# Reshaping a nanobody against an ArsR family regulator

The target, an ArsR family transcriptional regulator from Actinomycetes: MDAEPGLAEAAQLFKVLGNESRLGLLQLIGAEPRTVGALVEATGMSQPLVSQHLRTLRQGGLVTASRAGKEVTYRLVDHHVAHVIADALIHVREPVAAESADETPSHSAQSEHKETA

The starting binder, a nanobody: EVQLVESGGGLVQPGGSLRLSCAASGFTISNYWMAWFRQAPGKEREFVAESRNQGSARYGASVVGRFTMSRDDSKNTVYLQMNSLRAEDTAVYYCAAYKFGYYDLLSEYWGQGTLVTVSS

Computed backbone of the complex, before any changes:
Amino acid sequence: MDAEPGLAEAAQLFKVLGNESRLGLLQLIGAEPRTVGALVEATGMSQPLVSQHLRTLRQGGLVTASRAGKEVTYRLVDHHVAHVIADALIHVREPVAAESADETPSHSAQSEHKETA
Amino acid sequence: EVQLVESGGGLVQPGGSLRLSCAASGFTISNYWMAWFRQAPGKEREFVAESRNQGSARYGASVVGRFTMSRDDSKNTVYLQMNSLRAEDTAVYYCAAYKFGYYDLLSEYWGQGTLVTVSS
Repeated sequence: MDAEPGLAEAAQLFKVLGNESRLGLLQLIGAEPRTVGALVEATGMSQPLVSQHLRTLRQGGLVTASRAGKEVTYRLVDHHVAHVIADALIHVREPVAAESADETPSHSAQSEHKETA
Repeated sequence: EVQLVESGGGLVQPGGSLRLSCAASGFTISNYWMAWFRQAPGKEREFVAESRNQGSARYGASVVGRFTMSRDDSKNTVYLQMNSLRAEDTAVYYCAAYKFGYYDLLSEYWGQGTLVTVSS
């Protein structure tokens, strides 16, 4: 009640997203709506595992399903989650050692002289 | 009436073994993926094992090499042999059935679970 609005819901969203298989399913579904059978084939995961992850995603409000006979087609509810996933993937692929713990004398000296405004 | 009834849970010491059974009634398991899931308090349900037909099984990474799933379609029953048990295997174990070619949630069945406790 005293927490910032939406933080508890956002934390739950990240718990749902914090699974490699679910991220992979969301990427496939985000590229285009997919049947459950197509997701099974594309991922190499079994029907029980795919079905359980899709249940978690649907209950988390991230995908919707429509049924036609035996076929169930999943699609993203919206694209906000797709953007979050895309940004996370970009971030983890960046070089890890982007910051130095030490400053060297030559770096400091050159910074002073090369400053242009 | 469709039922899945798990049995064989209990208290066991680390390093010990248990064998779980899941008896199905009201349908024949030959047309179903059969699977085991587990859930520890406060954790999300975790995939343990699955079998599409007799003689085949796949396992979750946390149990591969220690657990063996088998099914006997003639007895309408699946089994989970759990060896080298660890404290982290403590959970309620659920049997589930998924009808071939039916991917919606109305085409799957679940048992009520059997508790496995691994403690010294």

The site centres on the target's S46, Q47 and P48, where a loop enters a helix. The binder's W33, Y98 and framework residues pack around P48, while its CDR3 loop runs past Q47. The binder's E44, D104 and E108 form salt bridges with the target's R22, R67 and R55, respectively.

Every structure and outcome here is computed, and nothing has been measured. Numbering is sequential along each chain rather than by an antibody scheme. Swaps are always made in the incumbent, the best binder so far.

## E50→Q, Y103→I, D104→T and L105→Y

The model says these swaps greatly weaken the interface. They alter the binder's hydrogen bond partner for target S46, remove a ring lying on target V36 and G37, and neutralize the acid facing target R67. No reliable pose emerges, so blame cannot be assigned.

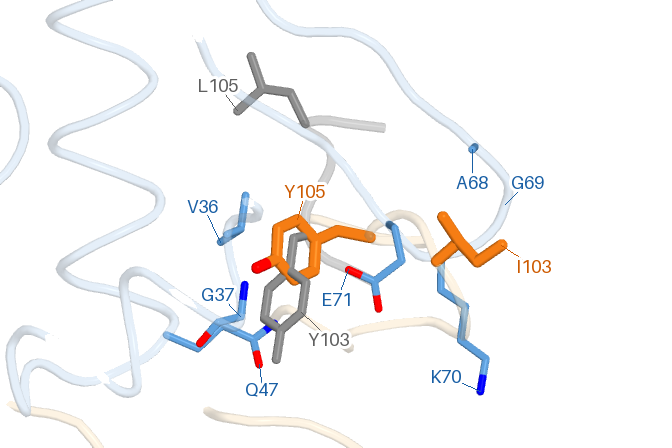
Y103→I and L105→Y are overlaid on the earlier pose near target V36, G37 and K70, with old side chains gray, new ones orange and target residues blue. The close-ups each come from a single predicted structure, whose polar contacts are dashed; only those that persist from model to model count as bonds in the text.

## W33→D, E50→D, Y98→F and L105→P

Once these swaps are made, the binder is predicted to grip far more tightly, and this design becomes the incumbent. In CDR2, the shorter D50 keeps the hydrogen bond to target S46 and adds packing on P48. F98 retains the tyrosine's contacts, D33 keeps only target P48, and P105 merely grazes target R55. The closer fit at position 50 may help, but no swap is isolated.

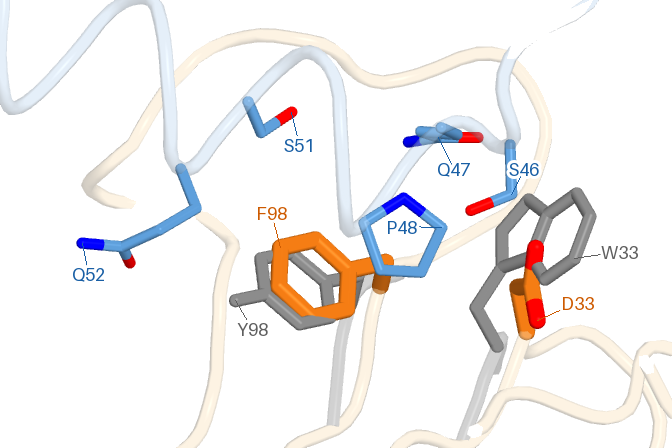
Y98→F and W33→D are shown with target S46, Q47, P48 and S51.

## D50→Y and Y103→A

This design is expected to bind far more weakly than the incumbent, and it has no dependable pose. Tyrosine may crowd the spot beside target S46, while alanine can hardly cover target V36, G37 and Q47 as the ring does.

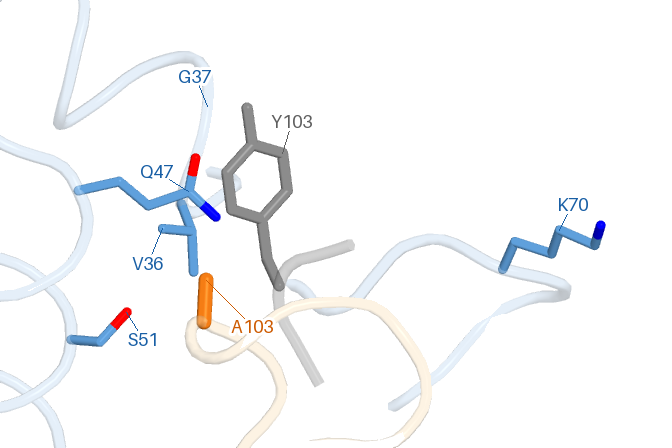
Y103→A is shown with target V36, G37 and Q47.

## G101→F

Against the incumbent, G101→F loses on predicted affinity. The CDR3 glycine brushes target Q47 and K70, and phenylalanine brushes only Q47. The contacts explain little, but the loop may need backbone angles that glycine adopts most easily.

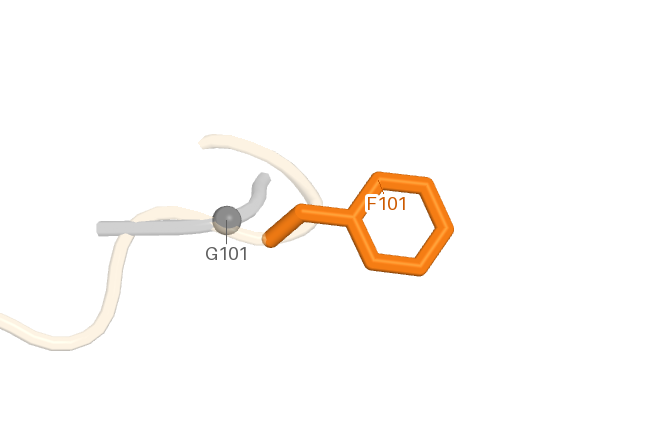
G101→F is shown, with no target residue close enough to draw.

## R58→G, G101→Q, Y102→R and E108→D

When you put these swaps into the binder, predicted affinity falls steeply and the pose becomes uncertain. The binder's R58 can no longer rest on target S46, a positive charge replaces the ring beside target K70, and the acid reaching target R55 shortens. Any could contribute, as could losing glycine.

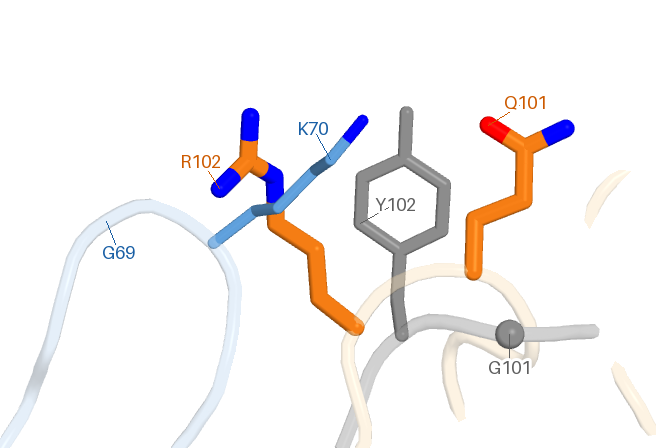
Y102→R and G101→Q are shown with target G69 and K70.

## D33→W and F100→P

These swaps likely favor complex formation, and the design becomes the incumbent. The restored CDR1 tryptophan covers target S46, Q47 and P48, where aspartate reaches only P48. P100 hardly meets the target but may stiffen CDR3. The binder's G101 gains a backbone hydrogen bond to target Q47, and its Y103 reaches target E71, although its R58 and F98 lose some packing. Credit cannot be divided between the swaps.

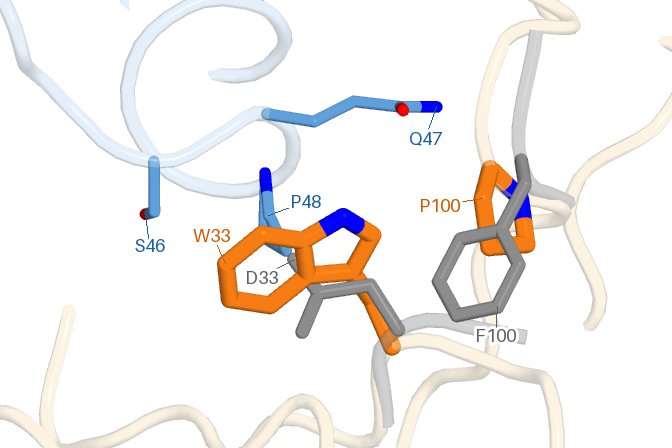
D33→W and F100→P are shown with target S46, Q47 and P48.

## W33→T and F98→W

The model says this pair severely weakens the interface, leaving no trustworthy pose. Both positions pack against target P48. Shrinking one ring to threonine while enlarging the other plausibly spoils the fit around that proline.

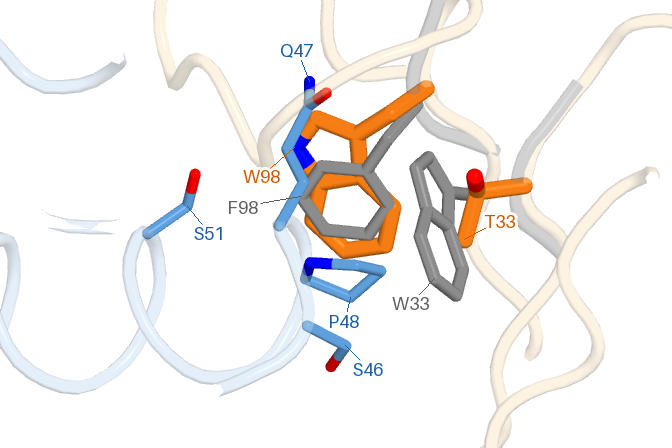
F98→W and W33→T are overlaid on the earlier pose near target S46, Q47, P48 and S51.

## D50→E

Once D50→E is made, the binder is expected to grip much more loosely. Glutamate still hydrogen bonds to target S46, but its packing on P48 disappears, as does a hydrogen bond from binder R45 to target Q52. Charge is unchanged, so the extra methylene seems to be the problem. This also suggests that E50→D contributes to the earlier gain.

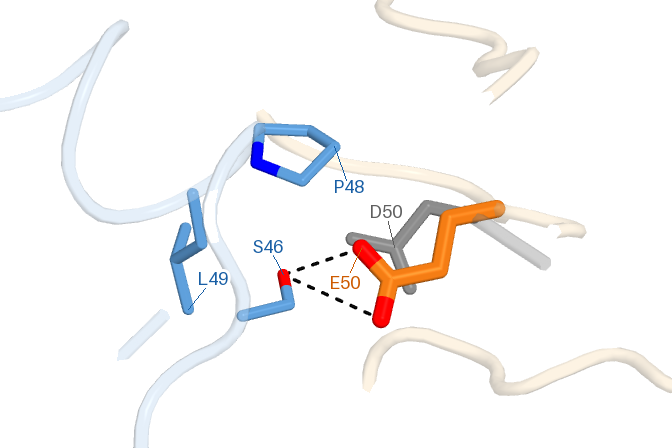
D50→E is shown with target S46, P48 and L49.

## Y102→D and L106→Q

This design is predicted to bind on par with the incumbent, which stays. D102 keeps the backbone hydrogen bond to target Q47, which needs no particular side chain, and still lies against target K70. Q106 trades packing on target R67 for a hydrogen bond. The binder's R45 and Y103 lose touch with target Q52 and E71, respectively, so gains and losses may cancel.

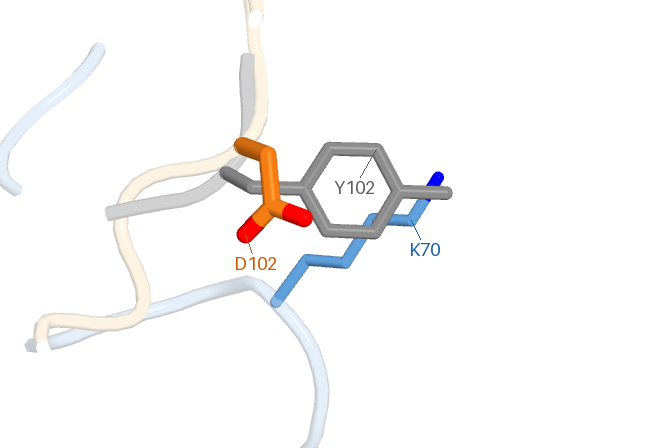
Y102→D is shown with target K70.

## Y103→Q

Against the incumbent, Y103→Q loses on computed affinity. The tyrosine spreads over target V36, G37, Q47 and E71, and its backbone hydrogen bonds to that of target K70. Glutamine keeps only V36, suggesting that this patch suits a broad, flat ring.

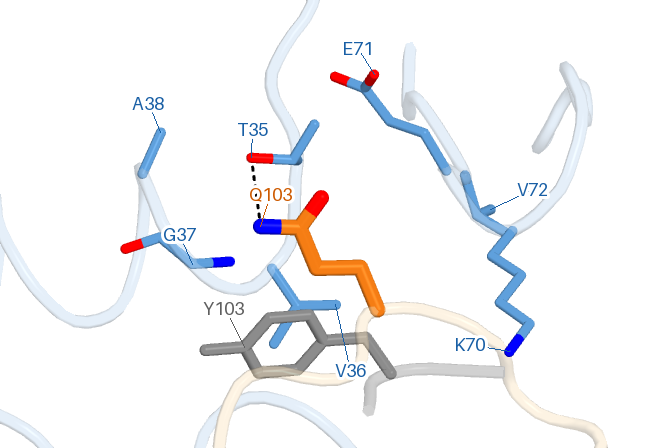
Y103→Q is shown with target V36, G37, K70 and E71.

## P105→E

When you put P105→E into the binder, predicted affinity rises, giving a new incumbent. Proline only skims target R55. Glutamate packs against it and forms salt bridges with the target's R55 and R58. These arginines sit about a helical turn apart, so one well-placed acid can reach both, which probably explains the gain.

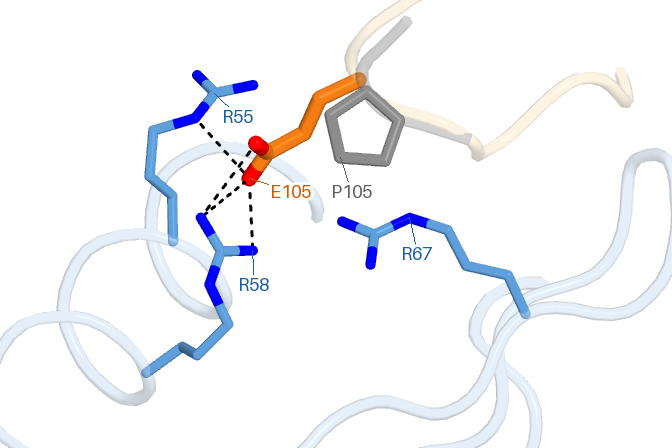
P105→E is shown with target R55, R58 and R67.

## F98→Y and G101→S

These swaps likely disfavor complex formation. Y98 keeps target P48 and adds S51, and S101 preserves the backbone hydrogen bond to target Q47. Binder Y103 loses its packing on target E71, however, hinting at a small loop rearrangement.

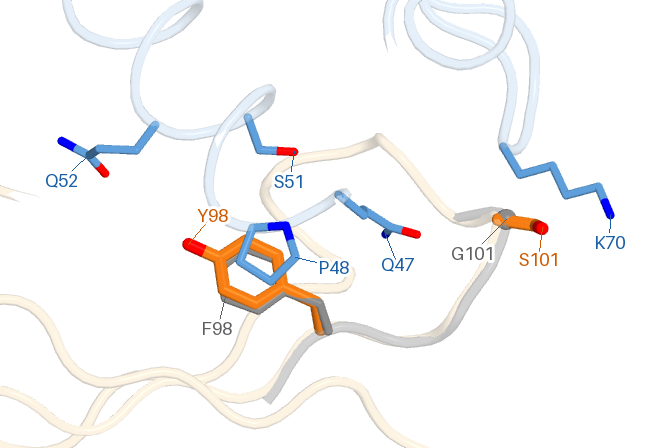
F98→Y and G101→S are shown with target Q47, P48, S51 and K70.

## W33→T and G101→I

The model says these swaps sharply weaken the interface. T33 reaches only target P48, and I101 makes no lasting contact. The pose shifts, and the binder's K99 and Y102 lose their backbone hydrogen bonds to target Q47. New packing elsewhere apparently cannot compensate.

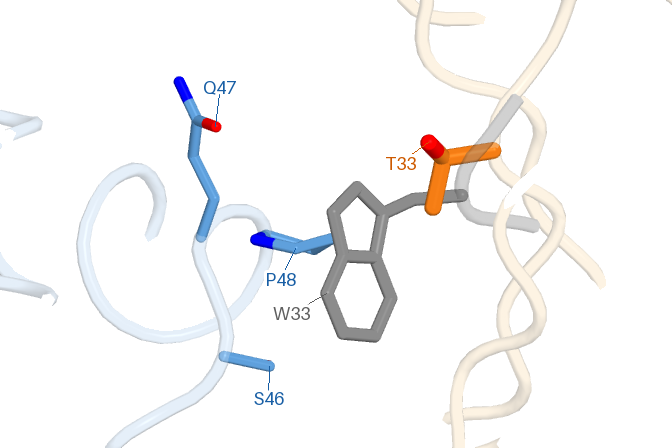
W33→T is shown with target S46, Q47 and P48.

## F98→D, P100→M, E105→P and E108→D

Once these swaps are made, the modelled grip is far looser. D98 leaves target P48 for Q47, while M100 stays peripheral. P105 packs on target V36, S51 and Y74 but gives up the arginine salt bridges, and D108 keeps its bridge to target R55. Binder Y103 also loses its backbone bond to target K70. Losing the ring and the acid plausibly outweighs the new packing.

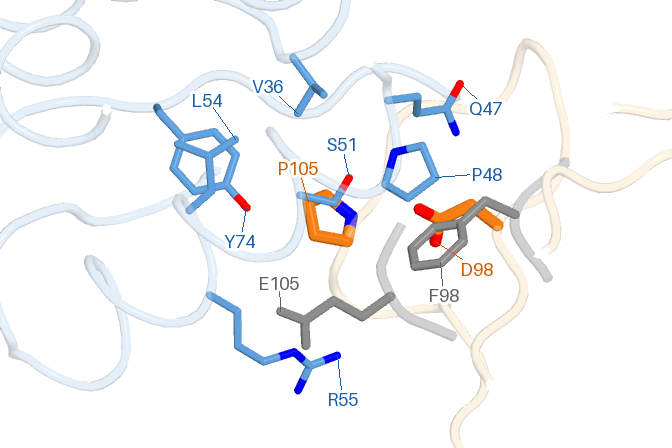
E105→P and F98→D are shown with target V36, Q47, P48, R55 and Y74.

## G101→S

The G101→S design is predicted to bind more weakly than the incumbent. Serine keeps the backbone hydrogen bond to target Q47, but binder Y103 loses its own to target K70. Even a small side chain seems to disturb the loop, and this swap could account for the earlier loss alongside F98→Y.

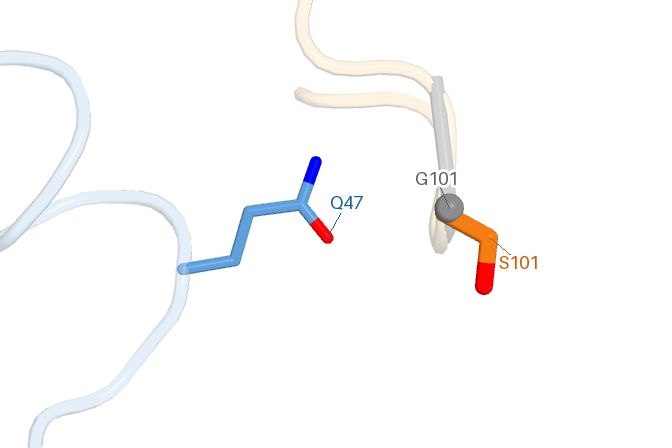
G101→S is shown with target Q47.

## D50→N, F98→S, D104→N and E108→Q

Against the incumbent, this design loses heavily on predicted affinity and finds no convincing pose. The amides resemble the acids they replace but cannot form salt bridges with target R67 or R55. Serine also removes a ring from target P48, so charge may not be the whole story.

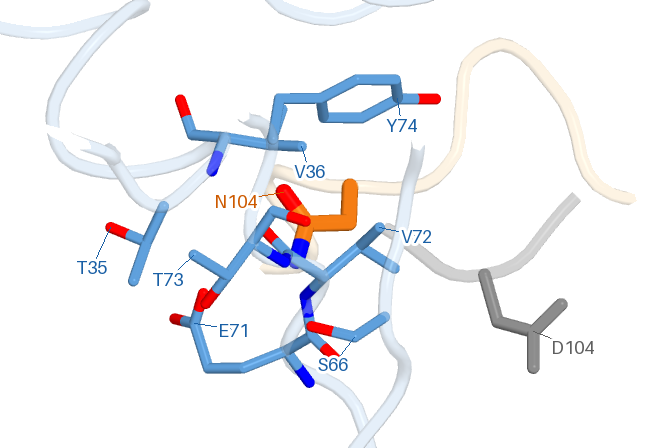
D104→N is overlaid on the earlier pose near target V36, S66, V72 and Y74.

## D50→G, R58→H, Y103→F and E108→Q

When you put these swaps into the binder, computed affinity drops sharply. G50 and Q108 lose steady contact with the target. Binder H58 rests on target S46 instead of hydrogen bonding to the backbone of G44. F103 preserves most of the tyrosine's contacts, so the lost polar interactions are the likelier cause.

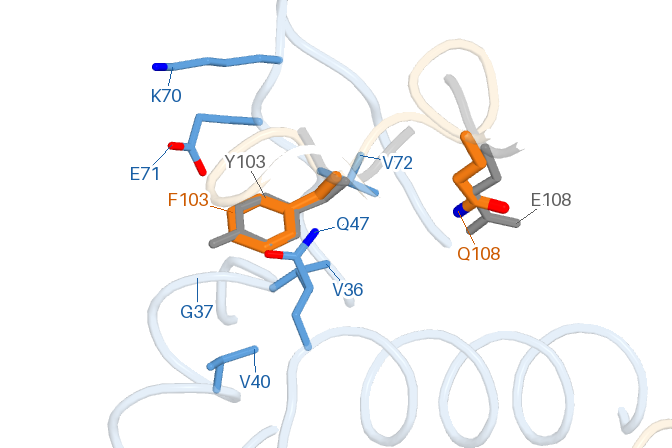
Y103→F and E108→Q are shown with target V36, G37, Q47 and K70.

## The resulting binder

The best design is the incumbent established by P105→E: EVQLVESGGGLVQPGGSLRLSCAASGFTISNYWMAWFRQAPGKEREFVADSRNQGSARYGASVVGRFTMSRDDSKNTVYLQMNSLRAEDTAVYYCAAFKPGYYDELSEYWGQGTLVTVSS

Relative to the start, it carries E50→D, Y98→F, F100→P and L105→E. It is predicted to bind far better, with a confidently modelled interface.

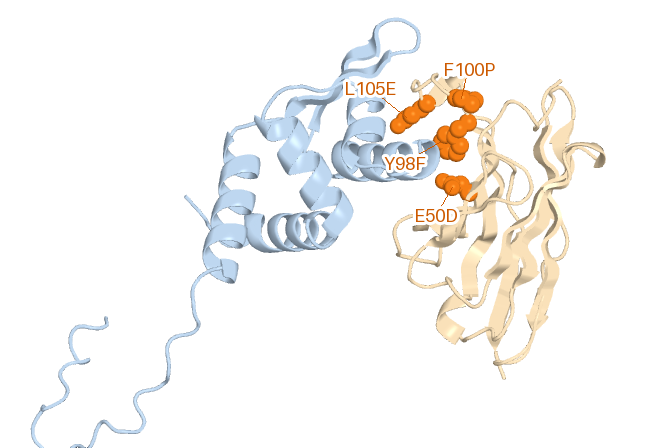
The final complex shows the target in pale blue, the binder in pale orange and side chains changed from the start as orange spheres.

## What this target wants

The predictions favor aromatic residues around target P48, supplied by binder W33 and F98 with framework F37, although their individual contributions are not isolated. Beside target S46 they favor the short acid D50, where even glutamate is costly.

In CDR3, they favor G101 within a stretch whose backbone hydrogen bonds to target Q47, and a ring at binder position 103 over target V36 and G37. Binder positions 102 and 106 appear more tolerant.

The target's arginines invite acids. Binder E105, facing target R55 and R58, has the most direct support, while the case for binder D104 and E108 rests on their contacts and on combined swaps.

The predictions argue against lengthening D50, adding a side chain at 101, stripping the binder's rings or neutralizing its interface acids.